The target is a DUF2849 domain-containing protein from Alphaproteobacteria. Its site combines a patch of strands and loops with a neighbouring helix that carries both arginines and aliphatic side chains.

Target sequence: MKVITANRLLDGDVVWLGAGNAWVERITMAEVFEGKDAVAGALATGAAAEKNQEVVGVYDTDVTLENGVITPKRLREKIRAAGPTTHPNLGKQAQAVSA

The starting design is an 88-residue helical minibinder: SNLEKRLSLALSELIKLVVKKSGVDAKEMKIYAKEAIKIVMSADYKKDDDSVEKLLEEVGEEVPKNAPEKNYNFINLMLDIMFPVIMQ

Predicted structure:
Amino acid sequence: MKVITANRLLDGDVVWLGAGNAWVERITMAEVFEGKDAVAGALATGAAAEKNQEVVGVYDTDVTLENGVITPKRLREKIRAAGPTTHPNLGKQAQAVSA
Amino acid sequence: SNLEKRLSLALSELIKLVVKKSGVDAKEMKIYAKEAIKIVMSADYKKDDDSVEKLLEEVGEEVPKNAPEKNYNFINLMLDIMFPVIMQ
Repeated sequence: MKVITANRLLDGDVVWLGAGNAWVERITMAEVFEGKDAVAGALATGAAAEKNQEVVGVYDTDVTLENGVITPKRLREKIRAAGPTTHPNLGKQAQAVSA
Repeated sequence: SNLEKRLSLALSELIKLVVKKSGVDAKEMKIYAKEAIKIVMSADYKKDDDSVEKLLEEVGEEVPKNAPEKNYNFINLMLDIMFPVIMQ
């Protein structure tokens, strides 16, 4: 299982490719791709967005579903999803999600 | 070969893109890049995921000290670019 991630050039934020080819700001909203054909199609969508200078650094990364929650396998990707900073009062992790 | 040169090139290319798209101040971004590289080049660290992430956490605390909040995402984007360059 994979998700597609990049950084938005307009504001520098970490984003993931979601439904309807929209770039979402939370990994929980990302679309999960399975199989080489689905991932290749998603990478092509991301490449078009990169060519159009909407995002930079488009790549796929491995995820698992842990209690129904999309969870990156690699440490750096976990930090990007929470932060991207590790500082607890900055980034996505500092933003309220209970609202 | 030279880590400083590779970091400088990668961040220079990033700055061109973000200035063009977002209108962020190129001079400010270049200052942040120089400060970030200086911290990395002066640091003593093991080349593994945890050690490099800890190093970049230090960069992410030090570089923004005098930066306006509007620049924080772009500083963090620089760190995201630096991580794979350091790990090469």

Every structure and effect described here is a prediction, and none rests on a binding measurement.

At the start, binder helix 1 lies against target Leu9 and Leu10, while helix 4 runs from the target's Asp11–Gly12 loop to its Arg76 and Arg80. Each trial alters the working design, the best so far, and is judged against it.

Trial 1 combines Ser22→Leu with Asp80→Gln, and predicted affinity falls. In the working design, Ser22 touches target Leu10 and Asp80 forms salt bridges with target Arg76 and Arg80. Neutral glutamine cannot keep that charge pairing, but the variant has no reliable placement, and neither substitution can be blamed alone.

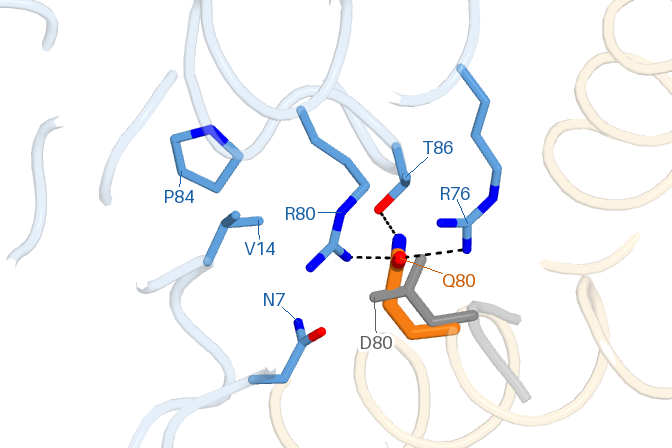
Asp80→Gln near target Arg76 and Arg80, with the old side chain gray, the new one orange and target residues blue. In every panel, a dashed line is a polar contact in that particular model; only those that persist from model to model count as bonds in the text.

In trial 2, Asn73→Gly and Leu77→Arg are predicted to be damaging. Binder Asn73 hydrogen-bonds to the backbone of target Asp11, and binder Leu77 rests against target Asn7 and Val56. Losing the amide or crowding a charge into that patch could each be responsible, though the variant's binding mode is uncertain.

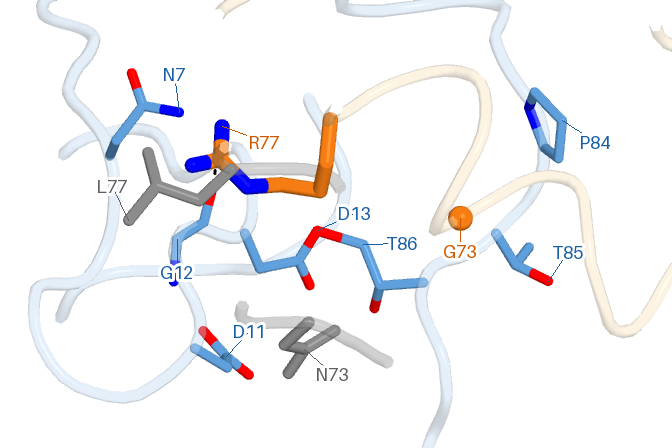
Asn73→Gly and Leu77→Arg with target Asn7, Asp11 and Gly12.

Trial 3 pairs Lys21→Ile with Asp80→Tyr, and computed binding goes down sharply. The original lysine leans on target Leu9. No dependable complex emerges, but a bulky, neutral ring plausibly suits the target's arginines less well than a carboxylate does. The share due to isoleucine is unknown.

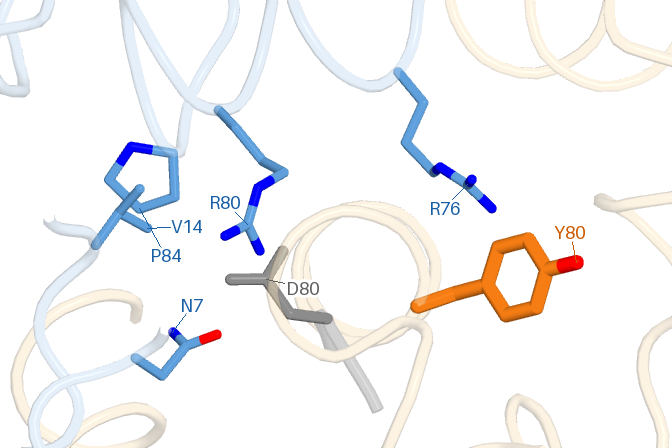
Asp80→Tyr beside target Arg76, Arg80 and Pro84.

Leu77→Glu, alone in trial 4, is predicted to be severely damaging. The variant cannot be placed with confidence. Leucine offers target Asn7 and Val56 a nonpolar surface, whereas a carboxylate there would probably shed water without finding a countercharge.

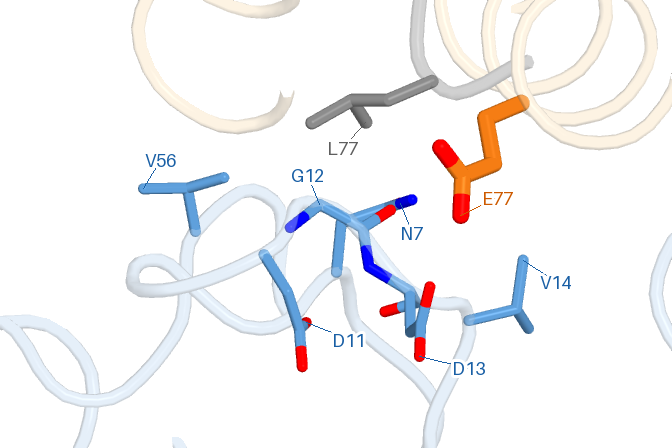
Leu77→Glu among target Asn7, Gly12 and Val56.

With Pro64→Lys in trial 5, predicted affinity rises greatly. Neither residue makes a lasting target contact from this position in helix 3. Elsewhere, binder Lys20 gains a hydrogen bond to target Gln53 and binder Leu77 reaches target Gly12, while binder Tyr72 leaves target Leu90. Proline lacks the backbone NH that helical hydrogen bonding needs, so the benefit may come through the binder's fold. Lys64 enters the working design.

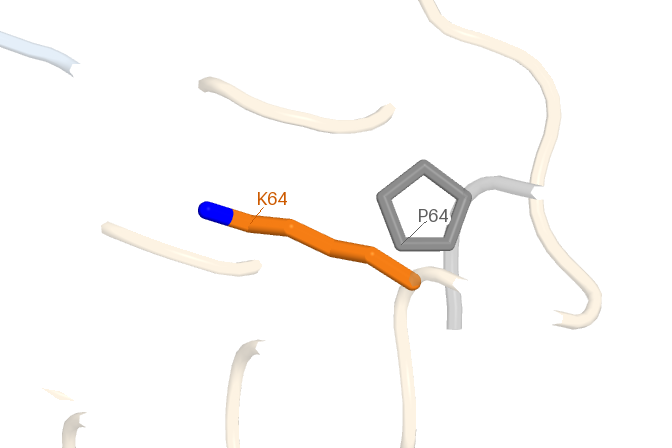
Pro64→Lys, with no target residue near enough to be drawn.

Trial 6 makes Phe74→Leu in helix 4, and predicted affinity falls steeply. The ring spans target Leu10, Asp11 and Gly12, whereas leucine meets only Asp11. Binder Lys20 and Lys21 also lose target Gln53. Hydrophobicity alone seems insufficient, and a broad, flat face may fit this loop better.

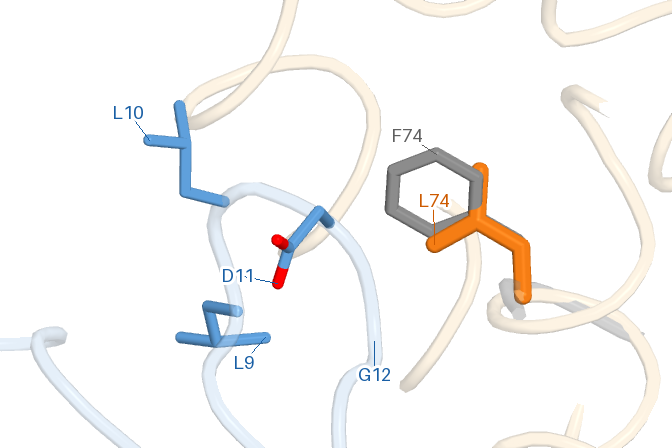
Phe74→Leu at target Leu10, Asp11 and Gly12.

Leu17→Val and Asn73→Ala, in trial 7, send computed binding far down. Valine shortens a helix 1 side chain that touches target Leu9 and Gln53, and alanine removes the amide that bonds to target Asp11. Either loss could matter, and the variant has no trustworthy pose to examine.

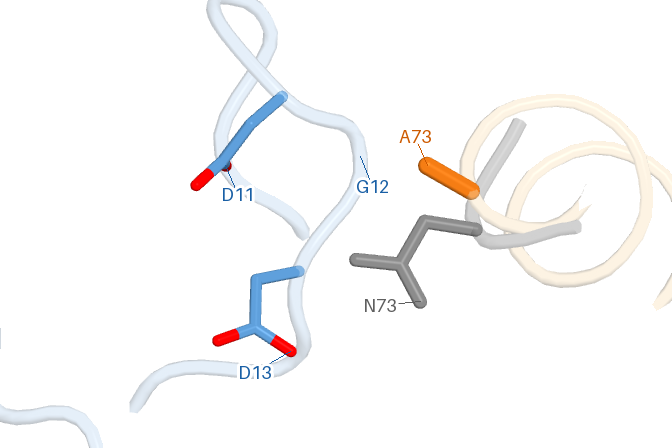
Asn73→Ala, laid onto the earlier design's pose, with target Asp11, Gly12 and Asp13.

Trial 8, Phe74→Lys, is predicted to be damaging. Lysine only grazes target Leu10, which again suggests that the loop needs the ring's cover. Binder Lys20 and Lys21 part from target Gln53, and binder Leu77 from target Val56.

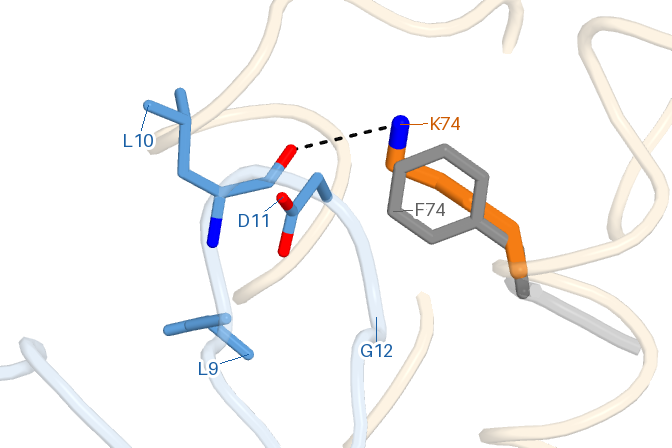
Phe74→Lys alongside target Leu9 through Gly12.

In trial 9, Phe83→Leu lowers predicted affinity by a wide margin. Both side chains lie against target Arg76 from helix 4, but only a ring can stack face to face with a guanidinium group, a possible reason for the difference. Binder Glu53 also moves its salt bridge from target Arg76 to Arg74 and leaves target Ile79, while binder Leu77 loses target Gly12.

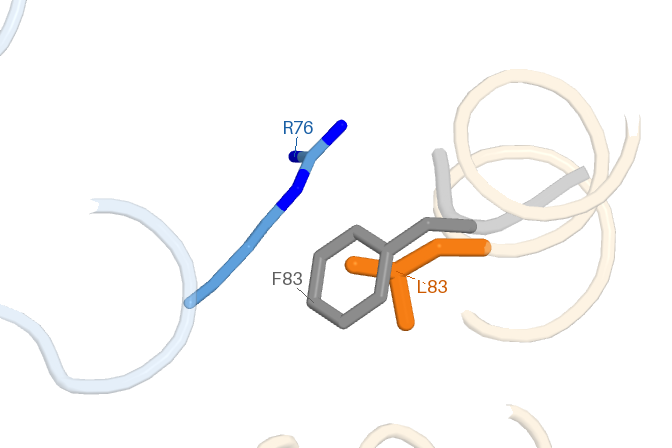
Phe83→Leu next to target Arg76.

In trial 10, Phe83→His is predicted to be advantageous. Histidine keeps the contact with target Arg76 through a smaller, more polar ring, consistent with a preference for a flat side chain. Binder Glu53 and Asp80 both lose their salt bridges to that arginine, however, so the contacts do not explain the gain. His83 is carried forward.

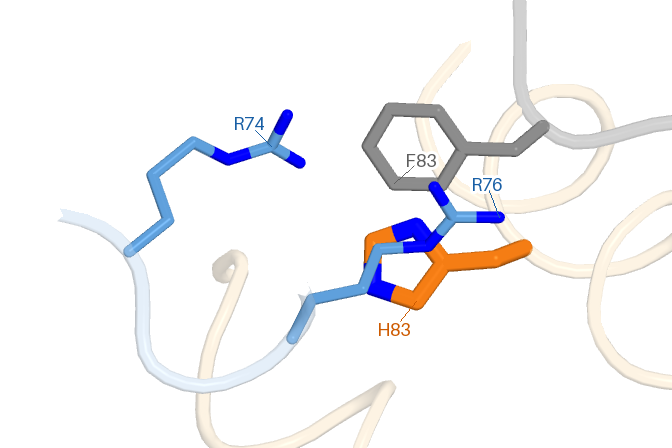
Phe83→His with target Arg74 and Arg76.

Trial 11 joins Asp50→Glu to Glu69→Lys, and computed binding goes down heavily. Asp50, in binder helix 3, sits against target Leu75, while Glu69, in helix 4, just brushes target Leu90. Neither replacement holds a steady contact, and the binder shifts on the target. The effects of added length and reversed charge cannot be separated.

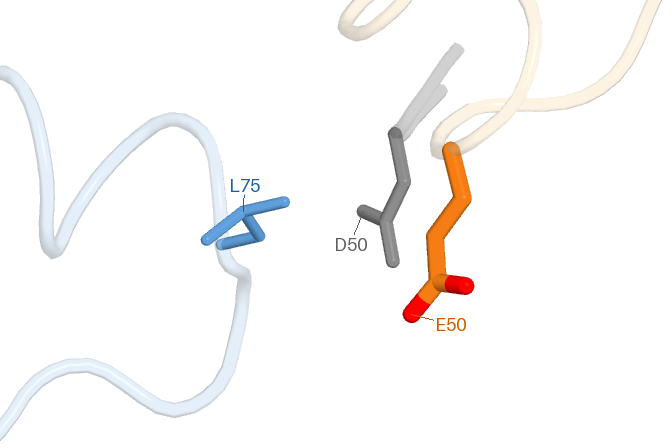
Asp50→Glu near target Leu75.

Trial 12 joins Ser22→Ala to Glu53→Thr, and computed binding goes up. Alanine keeps serine's contact with target Leu10. In helix 3, threonine touches target Leu75 and Arg76, where glutamate touched Arg76 and Ile79. Its short, methyl-bearing side chain may suit the target leucine, although this pair alone cannot assign credit. The working design takes both substitutions.

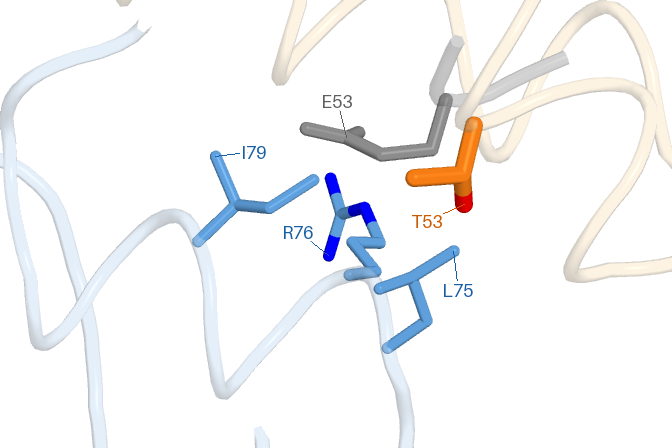
Glu53→Thr facing target Leu75, Arg76 and Ile79.

Leu77→Tyr, in trial 13, is predicted to be highly damaging. Tyrosine retains target Asn7 and Val56 and adds Gly12, but the hydrogen bond from binder Lys20 to target Gln53 disappears. A large, rigid ring may disturb the seating of the binder even while touching more of the target.

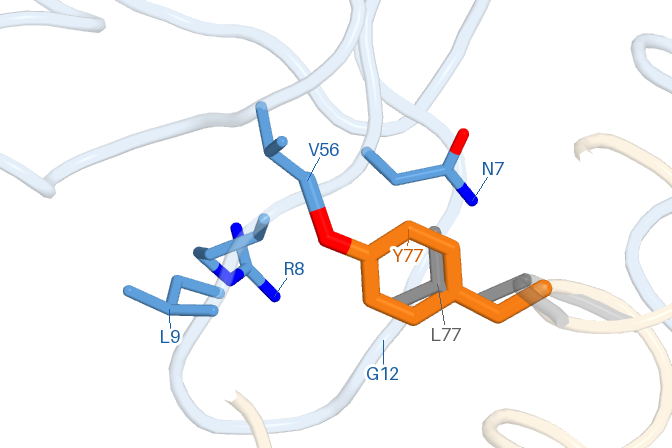
Leu77→Tyr amid target Asn7, Gly12 and Val56.

Trial 14 introduces Glu57→Tyr, which is predicted to be tolerated. This helix 3 position exchanges a contact with target Ile79 for one with Thr86, apparently an even trade. The working design keeps glutamate.

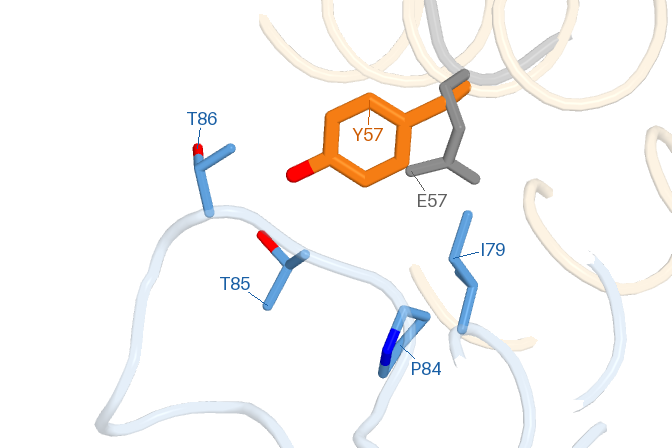
Glu57→Tyr with target Ile79 and Thr86.

After Leu77→Met in trial 15, predicted affinity is essentially unchanged. Methionine holds target Asn7 and Val56 and extends to Leu9 and Gly12. Binder Asp80 gains a hydrogen bond to target Asn7 and binder Ile81 meets target Val56, while binder Glu69 and Tyr72 leave target Leu90. A flexible, nonpolar chain seems to fit where charged or aromatic ones do not, but Leu77 stays.

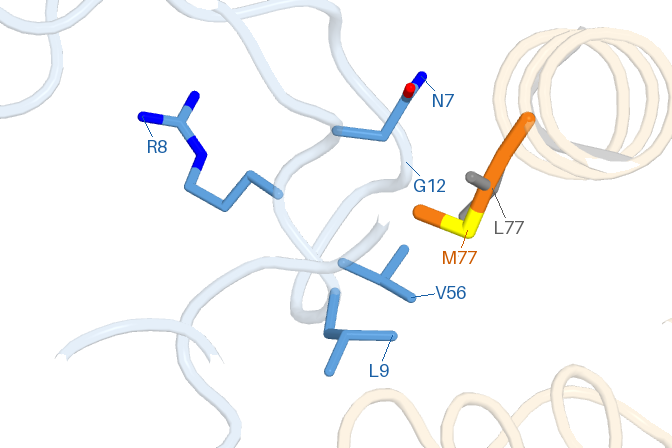
Leu77→Met near target Asn7, Leu9, Gly12 and Val56.

Trial 16 makes Phe74→Ala, and predicted affinity falls. The ring covers target Asp11 and Gly12 in the working design, and a methyl group appears too short for any stable contact. Binder Glu69 and Tyr72 lose target Leu90, and a new hydrogen bond from binder Asp80 to target Asn7 evidently fails to compensate.

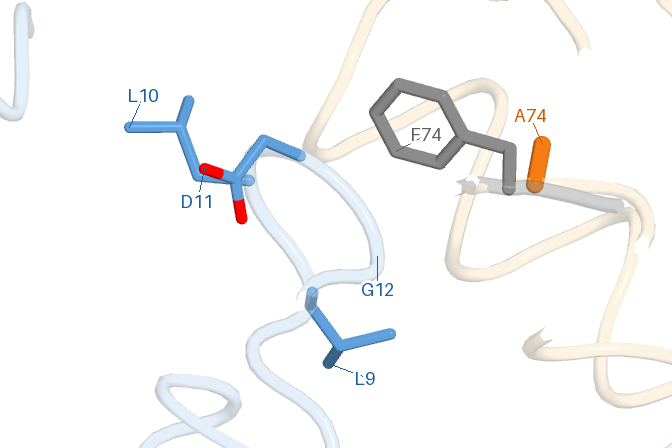
Phe74→Ala beside target Leu10, Asp11 and Gly12.

Ala22→Ser, in trial 17, leaves computed binding about level. Either residue touches target Leu10, and the loss of target Leu90 by binder Glu69 and Tyr72 has no clear cost. Because this reverses half of trial 12, it points to Thr53 as the main source of that gain. Ala22 remains.

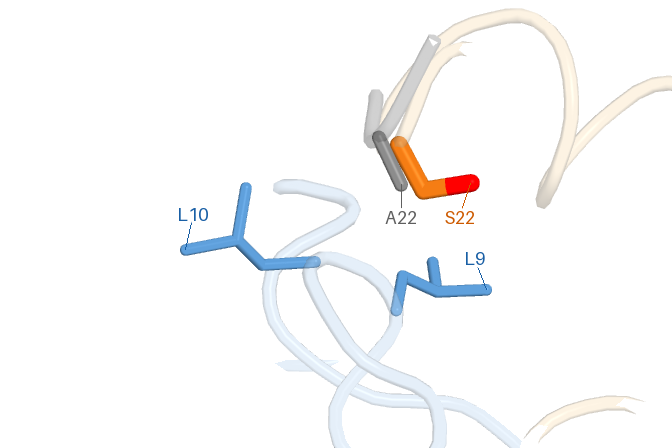
Ala22→Ser by target Leu9 and Leu10.

Trial 18, Asp50→Asn, is predicted to be tolerated. The similarly sized amide preserves the contact with target Leu75, suggesting that charge matters little here. Binder Glu69 and Tyr72 again release target Leu90, and the working design retains Asp50.

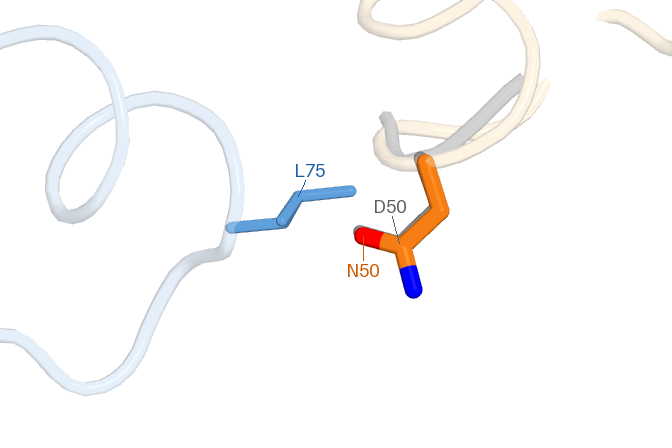
Asp50→Asn next to target Leu75.

The best design overall is that of trial 12, which carries Ser22→Ala, Glu53→Thr, Pro64→Lys and Phe83→His and is predicted to bind far better than the start.

Its sequence is: SNLEKRLSLALSELIKLVVKKAGVDAKEMKIYAKEAIKIVMSADYKKDDDSVTKLLEEVGEEVKKNAPEKNYNFINLMLDIMHPVIMQ

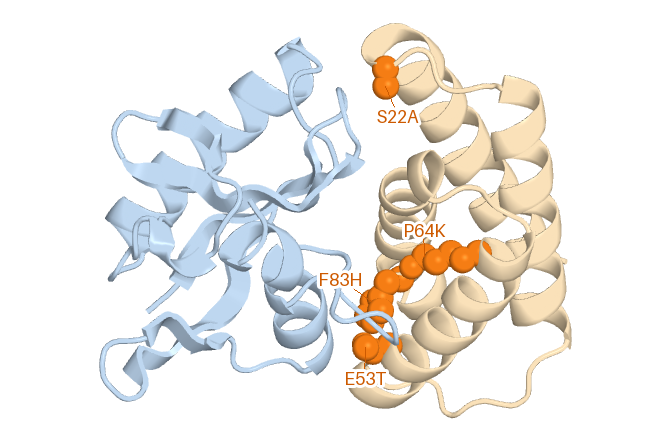
The whole final complex, with the target pale blue, the binder pale orange and side chains that differ from the start as orange spheres.

The predictions favor a binder whose helix 4 carries the interface. They call for phenylalanine at position 74 over the target's Asp11–Gly12 loop, leucine or methionine at 77 against target Asn7 and Val56, and a ring at 83 against target Arg76, with histidine preferred to phenylalanine. Binder Asn73, bonded to the target's Asp11 backbone, and binder Asp80, paired with target Arg80, also appear worth keeping, although each is only ever changed alongside another residue.

Around this core, the predictions favor threonine over glutamate at binder position 53, beside target Leu75, and lysine over proline at 64, away from the interface. They accept alanine or serine at 22, aspartate or asparagine at 50, and glutamate or tyrosine at 57, and contact with target Leu90 appears dispensable. The changes they most consistently disfavor are removing the ring at binder position 74 or 83 and placing a charge or a bulky aromatic side chain at 77.